A histidine on a helix of a universal stress protein from Halohasta is the most distinctive residue of this binding site: its ring can both pack against other side chains and form hydrogen bonds. Nearby lies a hydrophobic patch with a charged rim. Every structure and binding effect described here is predicted by computer, not measured in a lab.

Target: MGASTAVLVPVAALQGESLSEAVVDLLSSVEVVLLGYHEVPDQTALEQARDQYGERLRRTLSAYASLFEPNAERVATRTVFTHDVQDTIERIAIEEATTAILLPNPAPVIKRVLVPIRGPVNLDQLTTTTAEVVDGTDSEVLLFHAAKSEADRETGEELLSTAADQLETAGVDRDRIETQLRVTRSPLRAITTAAEDSEFVIIGERKPSLADHIFGDVADRLAASTAGPVLVVRKLRSADS

Starting minibinder: SDEDAERRMRRRFANVDFDDEDELRRAVEELLEESEARGSDMTEADVFSFLRDHYLGPREFIALLILFS

Co-folded model of the target and the binder:
Amino acid sequence: MGASTAVLVPVAALQGESLSEAVVDLLSSVEVVLLGYHEVPDQTALEQARDQYGERLRRTLSAYASLFEPNAERVATRTVFTHDVQDTIERIAIEEATTAILLPNPAPVIKRVLVPIRGPVNLDQLTTTTAEVVDGTDSEVLLFHAAKSEADRETGEELLSTAADQLETAGVDRDRIETQLRVTRSPLRAITTAAEDSEFVIIGERKPSLADHIFGDVADRLAASTAGPVLVVRKLRSADS
Amino acid sequence: SDEDAERRMRRRFANVDFDDEDELRRAVEELLEESEARGSDMTEADVFSFLRDHYLGPREFIALLILFS
Repeated sequence: MGASTAVLVPVAALQGESLSEAVVDLLSSVEVVLLGYHEVPDQTALEQARDQYGERLRRTLSAYASLFEPNAERVATRTVFTHDVQDTIERIAIEEATTAILLPNPAPVIKRVLVPIRGPVNLDQLTTTTAEVVDGTDSEVLLFHAAKSEADRETGEELLSTAADQLETAGVDRDRIETQLRVTRSPLRAITTAAEDSEFVIIGERKPSLADHIFGDVADRLAASTAGPVLVVRKLRSADS
Repeated sequence: SDEDAERRMRRRFANVDFDDEDELRRAVEELLEESEARGSDMTEADVFSFLRDHYLGPREFIALLILFS
């Protein structure tokens, strides 16, 4: 019996960040930890901010949790006031034993889930999480690899084939799985274009700390944009238990 | 200082072709090596935050993270 996927969802709830119905639907098959956080200026004591805003933060987060009905028992909530959002998210992800972290940008519909694949590191966790997230939806999955040169084409095709086989073994119908390989000297542009054509992106960490680059003030900037939601499948830290 | 670090990052990326992965990786690596040699605390996260803030739209930043993951 394998571990189920648990997703941390950090939400700047007092700044108006909320959850789209399509995102809630996509998360209905997994365990969810909603983290309502509020960043506090260094010169303000956390206890002071907690006393002033804590009840409102808790109520707002509870309202977000209710969006998951009838599956609300799979949803836990945490509230936190912090001087360092990125550190807090990492700490709580460990405390709650979450295996993925969601940037909850809005998406009115999620028909296509992009899964960029750069190599074999963390591929098993990436494909397992992807399968669980799309379970019970009709979303299609695009497995995408940008190969640097023709010399790398065969390795990239094997990588995509392995990922597709893993998704199918995990229960995703093959007709919902598309693979694309692009041979390009501009992988940044190729990946950007693929992301523009998709509503939801799942990224596998190949080394720890990828999630640290996404959060904090980044969430505010991305919420005002058309980037869409991003799920980061964590690379589990080694034997530091 | 933070202003000194930001100035060094601006100089490094001013002429980088972001469509060339090798050039982009080299720029990041050289900046971090230079920072270490100076005894600076600049991290990869600092460099990525700078790129996010000054050069990349939201989808391009996600693509950067994917590329360096």

Positions up to 69 are the binder's, and those above 100 are the target's. Each step mutates the running best, initially the starting design.

Problem: What does R59F+F61L+A63L+I66L do to helix 4?

Solution: Predicted binding is far weaker, with no reliable pose. Originally, A63 fits against L188, I191 and T192, and I66 against P116, R118, I191 and I203. Leucines may fit those spaces poorly, but four simultaneous mutations obscure the cause.

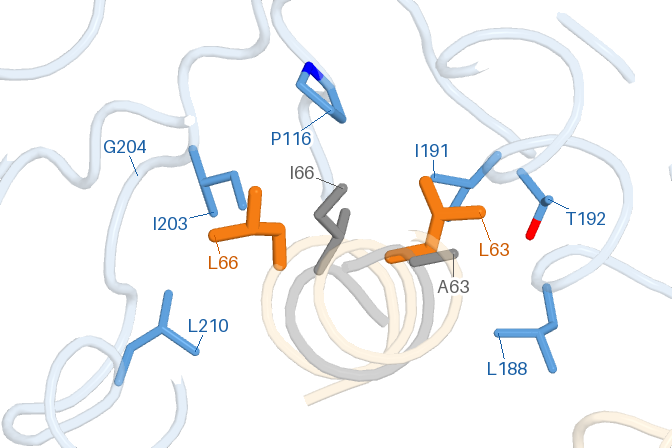
I66L and A63L, overlaid on the starting pose near P116, L188 and I191, with old side chains gray, new ones orange and target residues blue. The close-ups each come from a single predicted structure, whose polar contacts are dashed; the text counts only contacts that most of the models share.

Problem: How does R25Q+A63P+I66L+L67W fare?

Solution: The binder loses any dependable placement, and predicted binding is much weaker. Glutamine removes a positive charge near R118, but proline may distort helix 4, and tryptophan may crowd the spot where L67 meets P187 and L188.

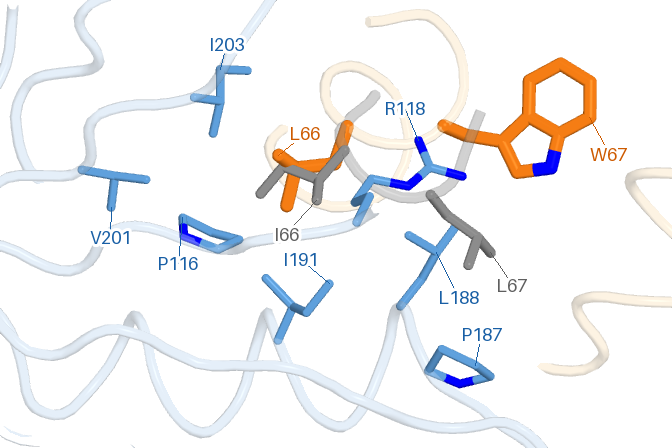
I66L and L67W beside P116, R118, P187 and L188.

Problem: What about D20G+E21R+F48V+S69G?

Solution: Modelled binding weakens sharply, leaving no trustworthy pose. D20 and S69 only graze the target, whereas E21 forms a salt bridge with R118 and F48 rests on the site's histidine, H213. Reversing that charge and shrinking that ring are plausible causes.

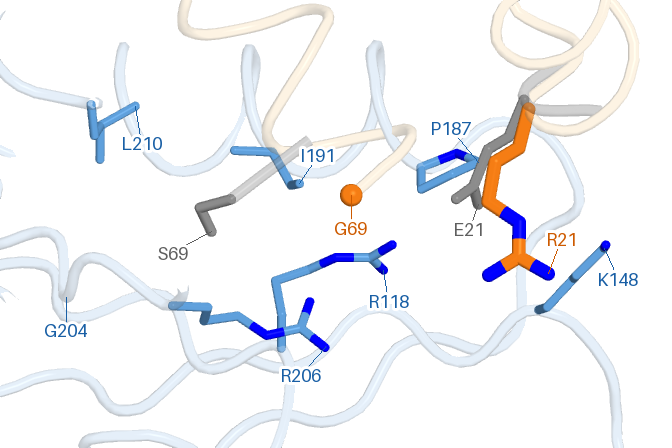
E21R and S69G, overlaid on the starting pose near R118, G204 and R206.

Problem: What follows from D19Y+A45N+R59S+F68Y?

Solution: Binding is predicted to be weaker. N45 gains a hydrogen bond to H213, but tyrosine in the loop at 19 gives up the salt bridge to R189 and one hydrogen bond to S186. S59 touches only E196, while arginine also reached A195, T226 and A227.

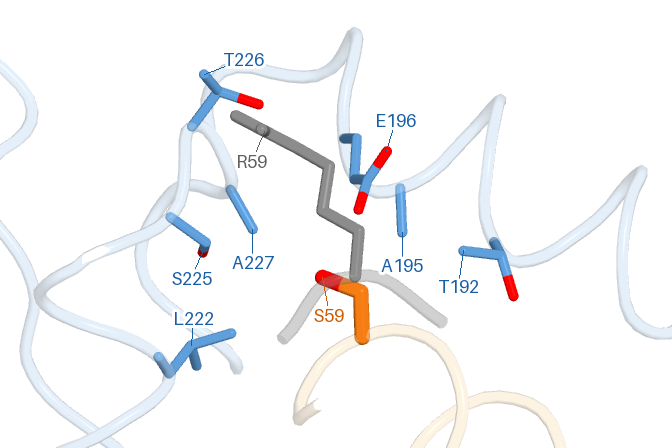
R59S near A195, E196, T226 and A227.

Problem: What does F48L do by itself in helix 3?

Solution: It weakens predicted binding. Leucine still leans on H213, so the contacts alone don't explain the drop. A flat aromatic ring probably suits the histidine better than a branched side chain does.

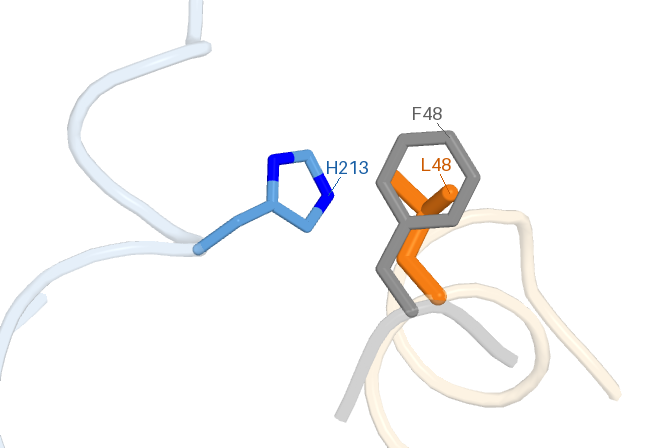
F48L next to H213.

Problem: How does E44K+D53I+R59K+F61H play out?

Solution: The prediction is weaker binding. Salt bridges from E44 to K207 and from D53 to R221 disappear, H61 fails to keep phenylalanine's hold on H213, and K59 merely brushes the target. The losses are too widespread to blame one mutation.

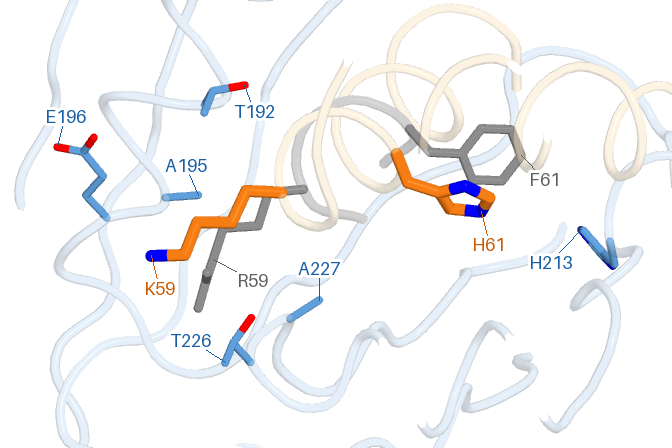
R59K and F61H with A195, E196 and H213.

Problem: Where does F18M+R59I+E60K+L65H lead?

Solution: Computed binding comes out weaker. I59 and K60 both find packing partners, but H65 loses leucine's contact with I214, and a polar ring may suit that hydrophobic spot poorly. Elsewhere, E21 loses its salt bridge to R118.

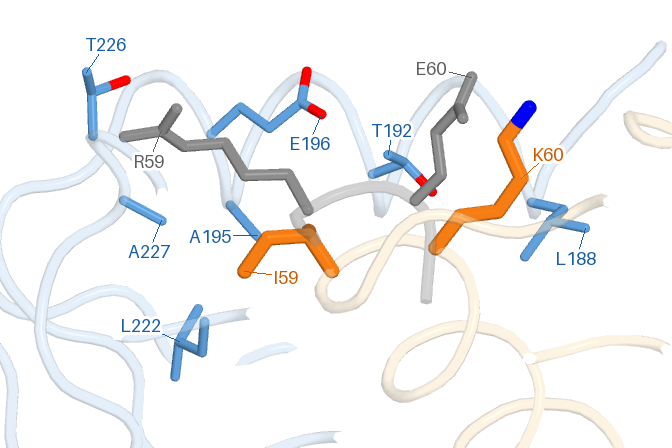
R59I and E60K near L188, T192 and E196.

Problem: What is the effect of A45S+L67I+F68M+S69N?

Solution: Predicted binding is stronger, and all four mutations enter the running best. Where the terminal serine only skimmed the target, N69 hydrogen-bonds to the backbone of G204 and R206 and nestles against E205 and L210. The backbone of M68 bonds to K207, and I67 keeps leucine's packing on P187 and L188, though not its backbone bond to R118. Asparagine's amide looks well matched to exposed target backbone, but its share of the gain isn't isolated.

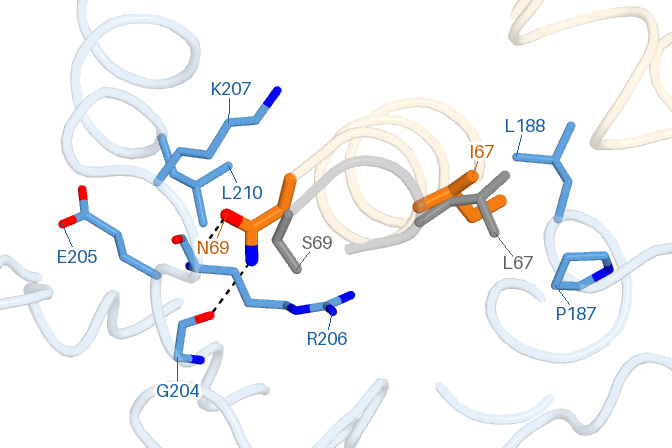
S69N and L67I with G204, R206, P187 and L188.

Problem: What happens with I66V alone?

Solution: Modelled binding strengthens, so V66 is carried forward. One carbon smaller, valine keeps the same partners: P116, R118, I191 and I203. Meanwhile I67 gains packing on R118, and S45 a hydrogen bond to H213. The smaller side chain may let the binder settle more comfortably.

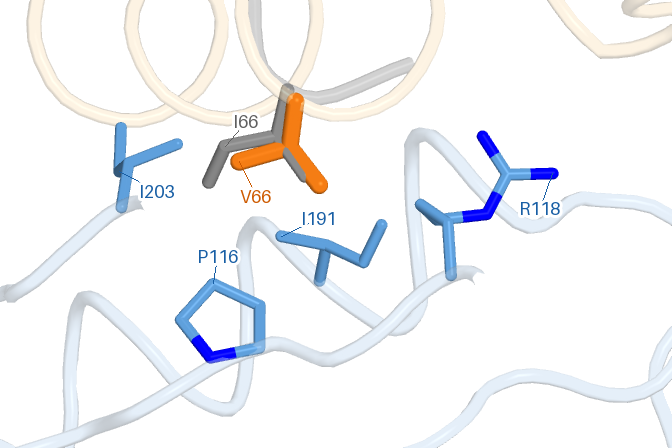
I66V among P116, R118, I191 and I203.

Problem: How does the design respond to E21Y+R59I+V66F+N69R?

Solution: Predicted binding becomes far weaker, and the binder shifts. Y21 gives up salt bridges to R118 and K148, and R69 leaves G204 and R206 for P208 and H213. F66 keeps valine's partners and adds I117, but its bulk may help displace the helix.

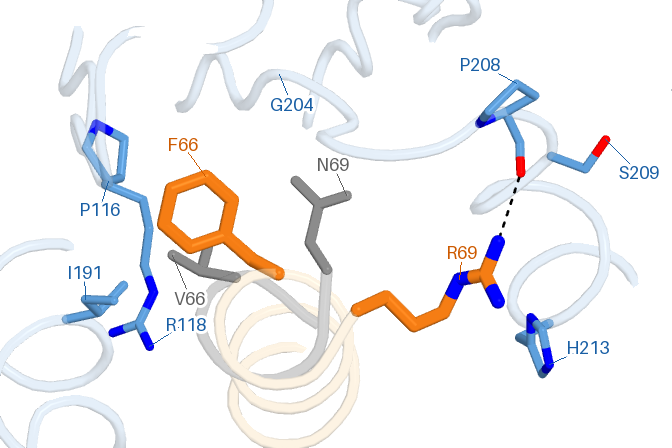
V66F and N69R near P116, I191, P208 and H213.

Problem: What comes of F18H+E44V+I67R+N69R?

Solution: Much weaker binding is predicted, without a credible pose. Valine cannot make the hydrogen bond that E44 now offers H213. The arginines replace well-seated residues and bring positive charge toward R118 and R206, which may repel them.

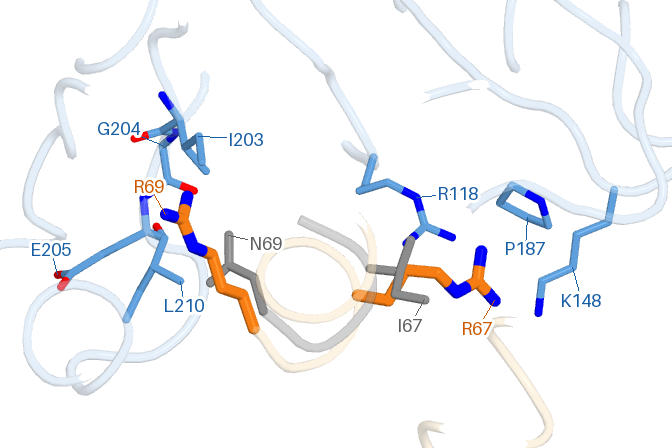
N69R and I67R, overlaid on the earlier pose near R118, P187 and G204.

Problem: What does L64F do on its own?

Solution: Predicted binding is essentially unchanged, and the running best keeps leucine. Either side chain only grazes L188, which suggests that this helix 4 position is peripheral.

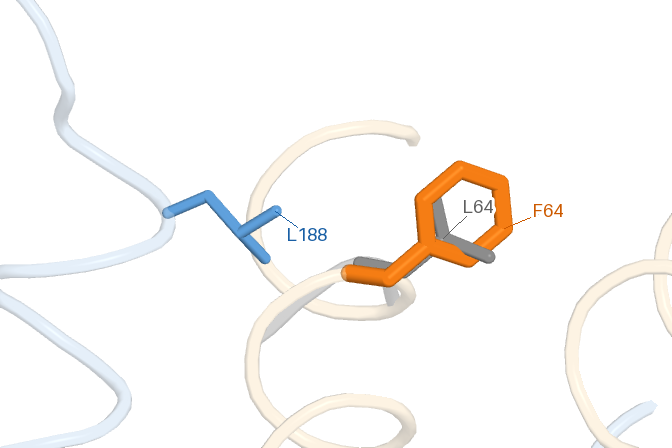
L64F beside L188.

Problem: How does D19E+E44N+F48T+N69K turn out?

Solution: Computed binding is far weaker, and no convincing pose emerges. The mutations disturb three regions at once: D19 at S186 and R189, E44 and F48 at H213, and N69 at G204 and R206. Their separate costs are unknown.

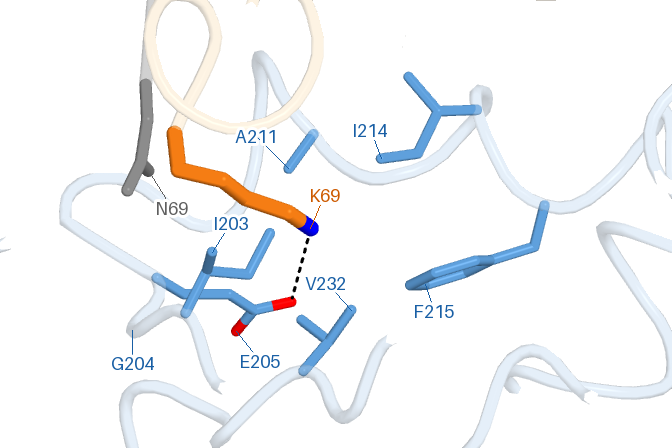
N69K near I203, G204 and E205.

Problem: What does R59E+E60R+L64A+I67V bring?

Solution: Weaker predicted binding results. E59 loses arginine's hydrogen bond to the A195 backbone and puts a negative charge beside E196, a likely repulsion. R60 trades T192 for L188, while V67 keeps isoleucine's packing partners.

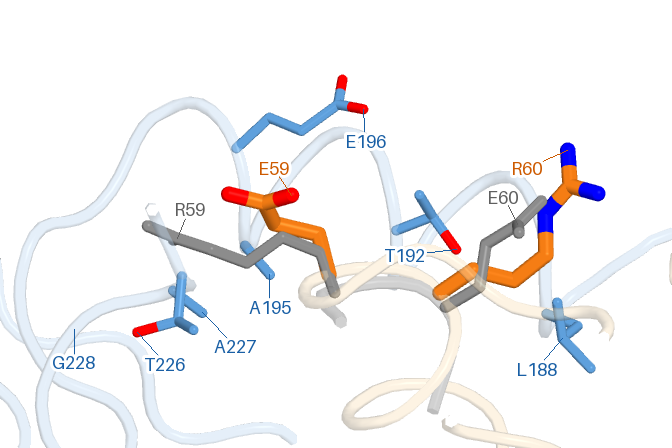
R59E and E60R with L188, T192 and E196.

Problem: What is the result of R11E+R59A+F61Y+L64F?

Solution: Binding is predicted to be stronger, and all four mutations are kept. F61 had only slight contact with H213 by now, whereas Y61 hydrogen-bonds to its backbone, plausibly through the added hydroxyl. A59 touches only E196, so arginine's wider reach is evidently dispensable here. E11 makes no lasting target contact, and F64 was neutral alone. Tyrosine is a likely contributor, though it is never tested singly.

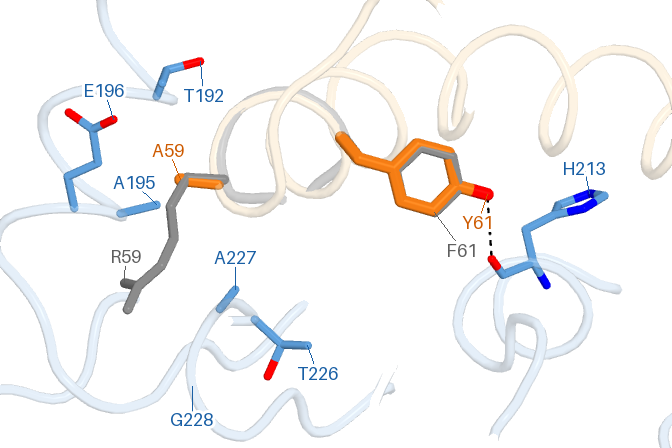
R59A and Y61's replacement of phenylalanine (F61Y), near E196 and H213.

That last variant is the best overall, with a confidently modelled interface and far stronger predicted binding than the start. It carries R11E+A45S+R59A+F61Y+L64F+I66V+L67I+F68M+S69N.

Final design: SDEDAERRMRERFANVDFDDEDELRRAVEELLEESEARGSDMTESDVFSFLRDHYLGPAEYIAFLVIMN

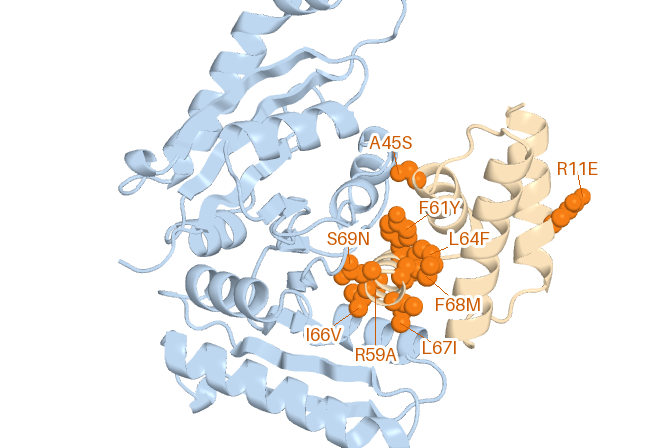
The final complex, with the target pale blue, the binder pale orange and side chains that differ from the start as orange spheres.

So what does this target want? The predictions favor a helix 4 with modestly sized hydrophobic side chains: I62 on V230, A63 on I191 and T192, L65 on L210 and I214, and I67 on P187 and L188. At 66, valine outperforms isoleucine in a direct comparison. Around H213, they favor an aromatic F48, the other preference established by a single mutation, along with hydrogen bonds from E44, S45 and Y61. The best design also anchors N69 to the backbone of G204 and R206, and pairs the acidic D19, E21 and D22 with R189, R118 and K148.

The features to avoid come from combined mutations and are less certain: larger residues or proline at 63, leucine or phenylalanine at 66, tryptophan or arginine at 67, positive charge at 21, 44 or 69, and an acid at 59 facing E196.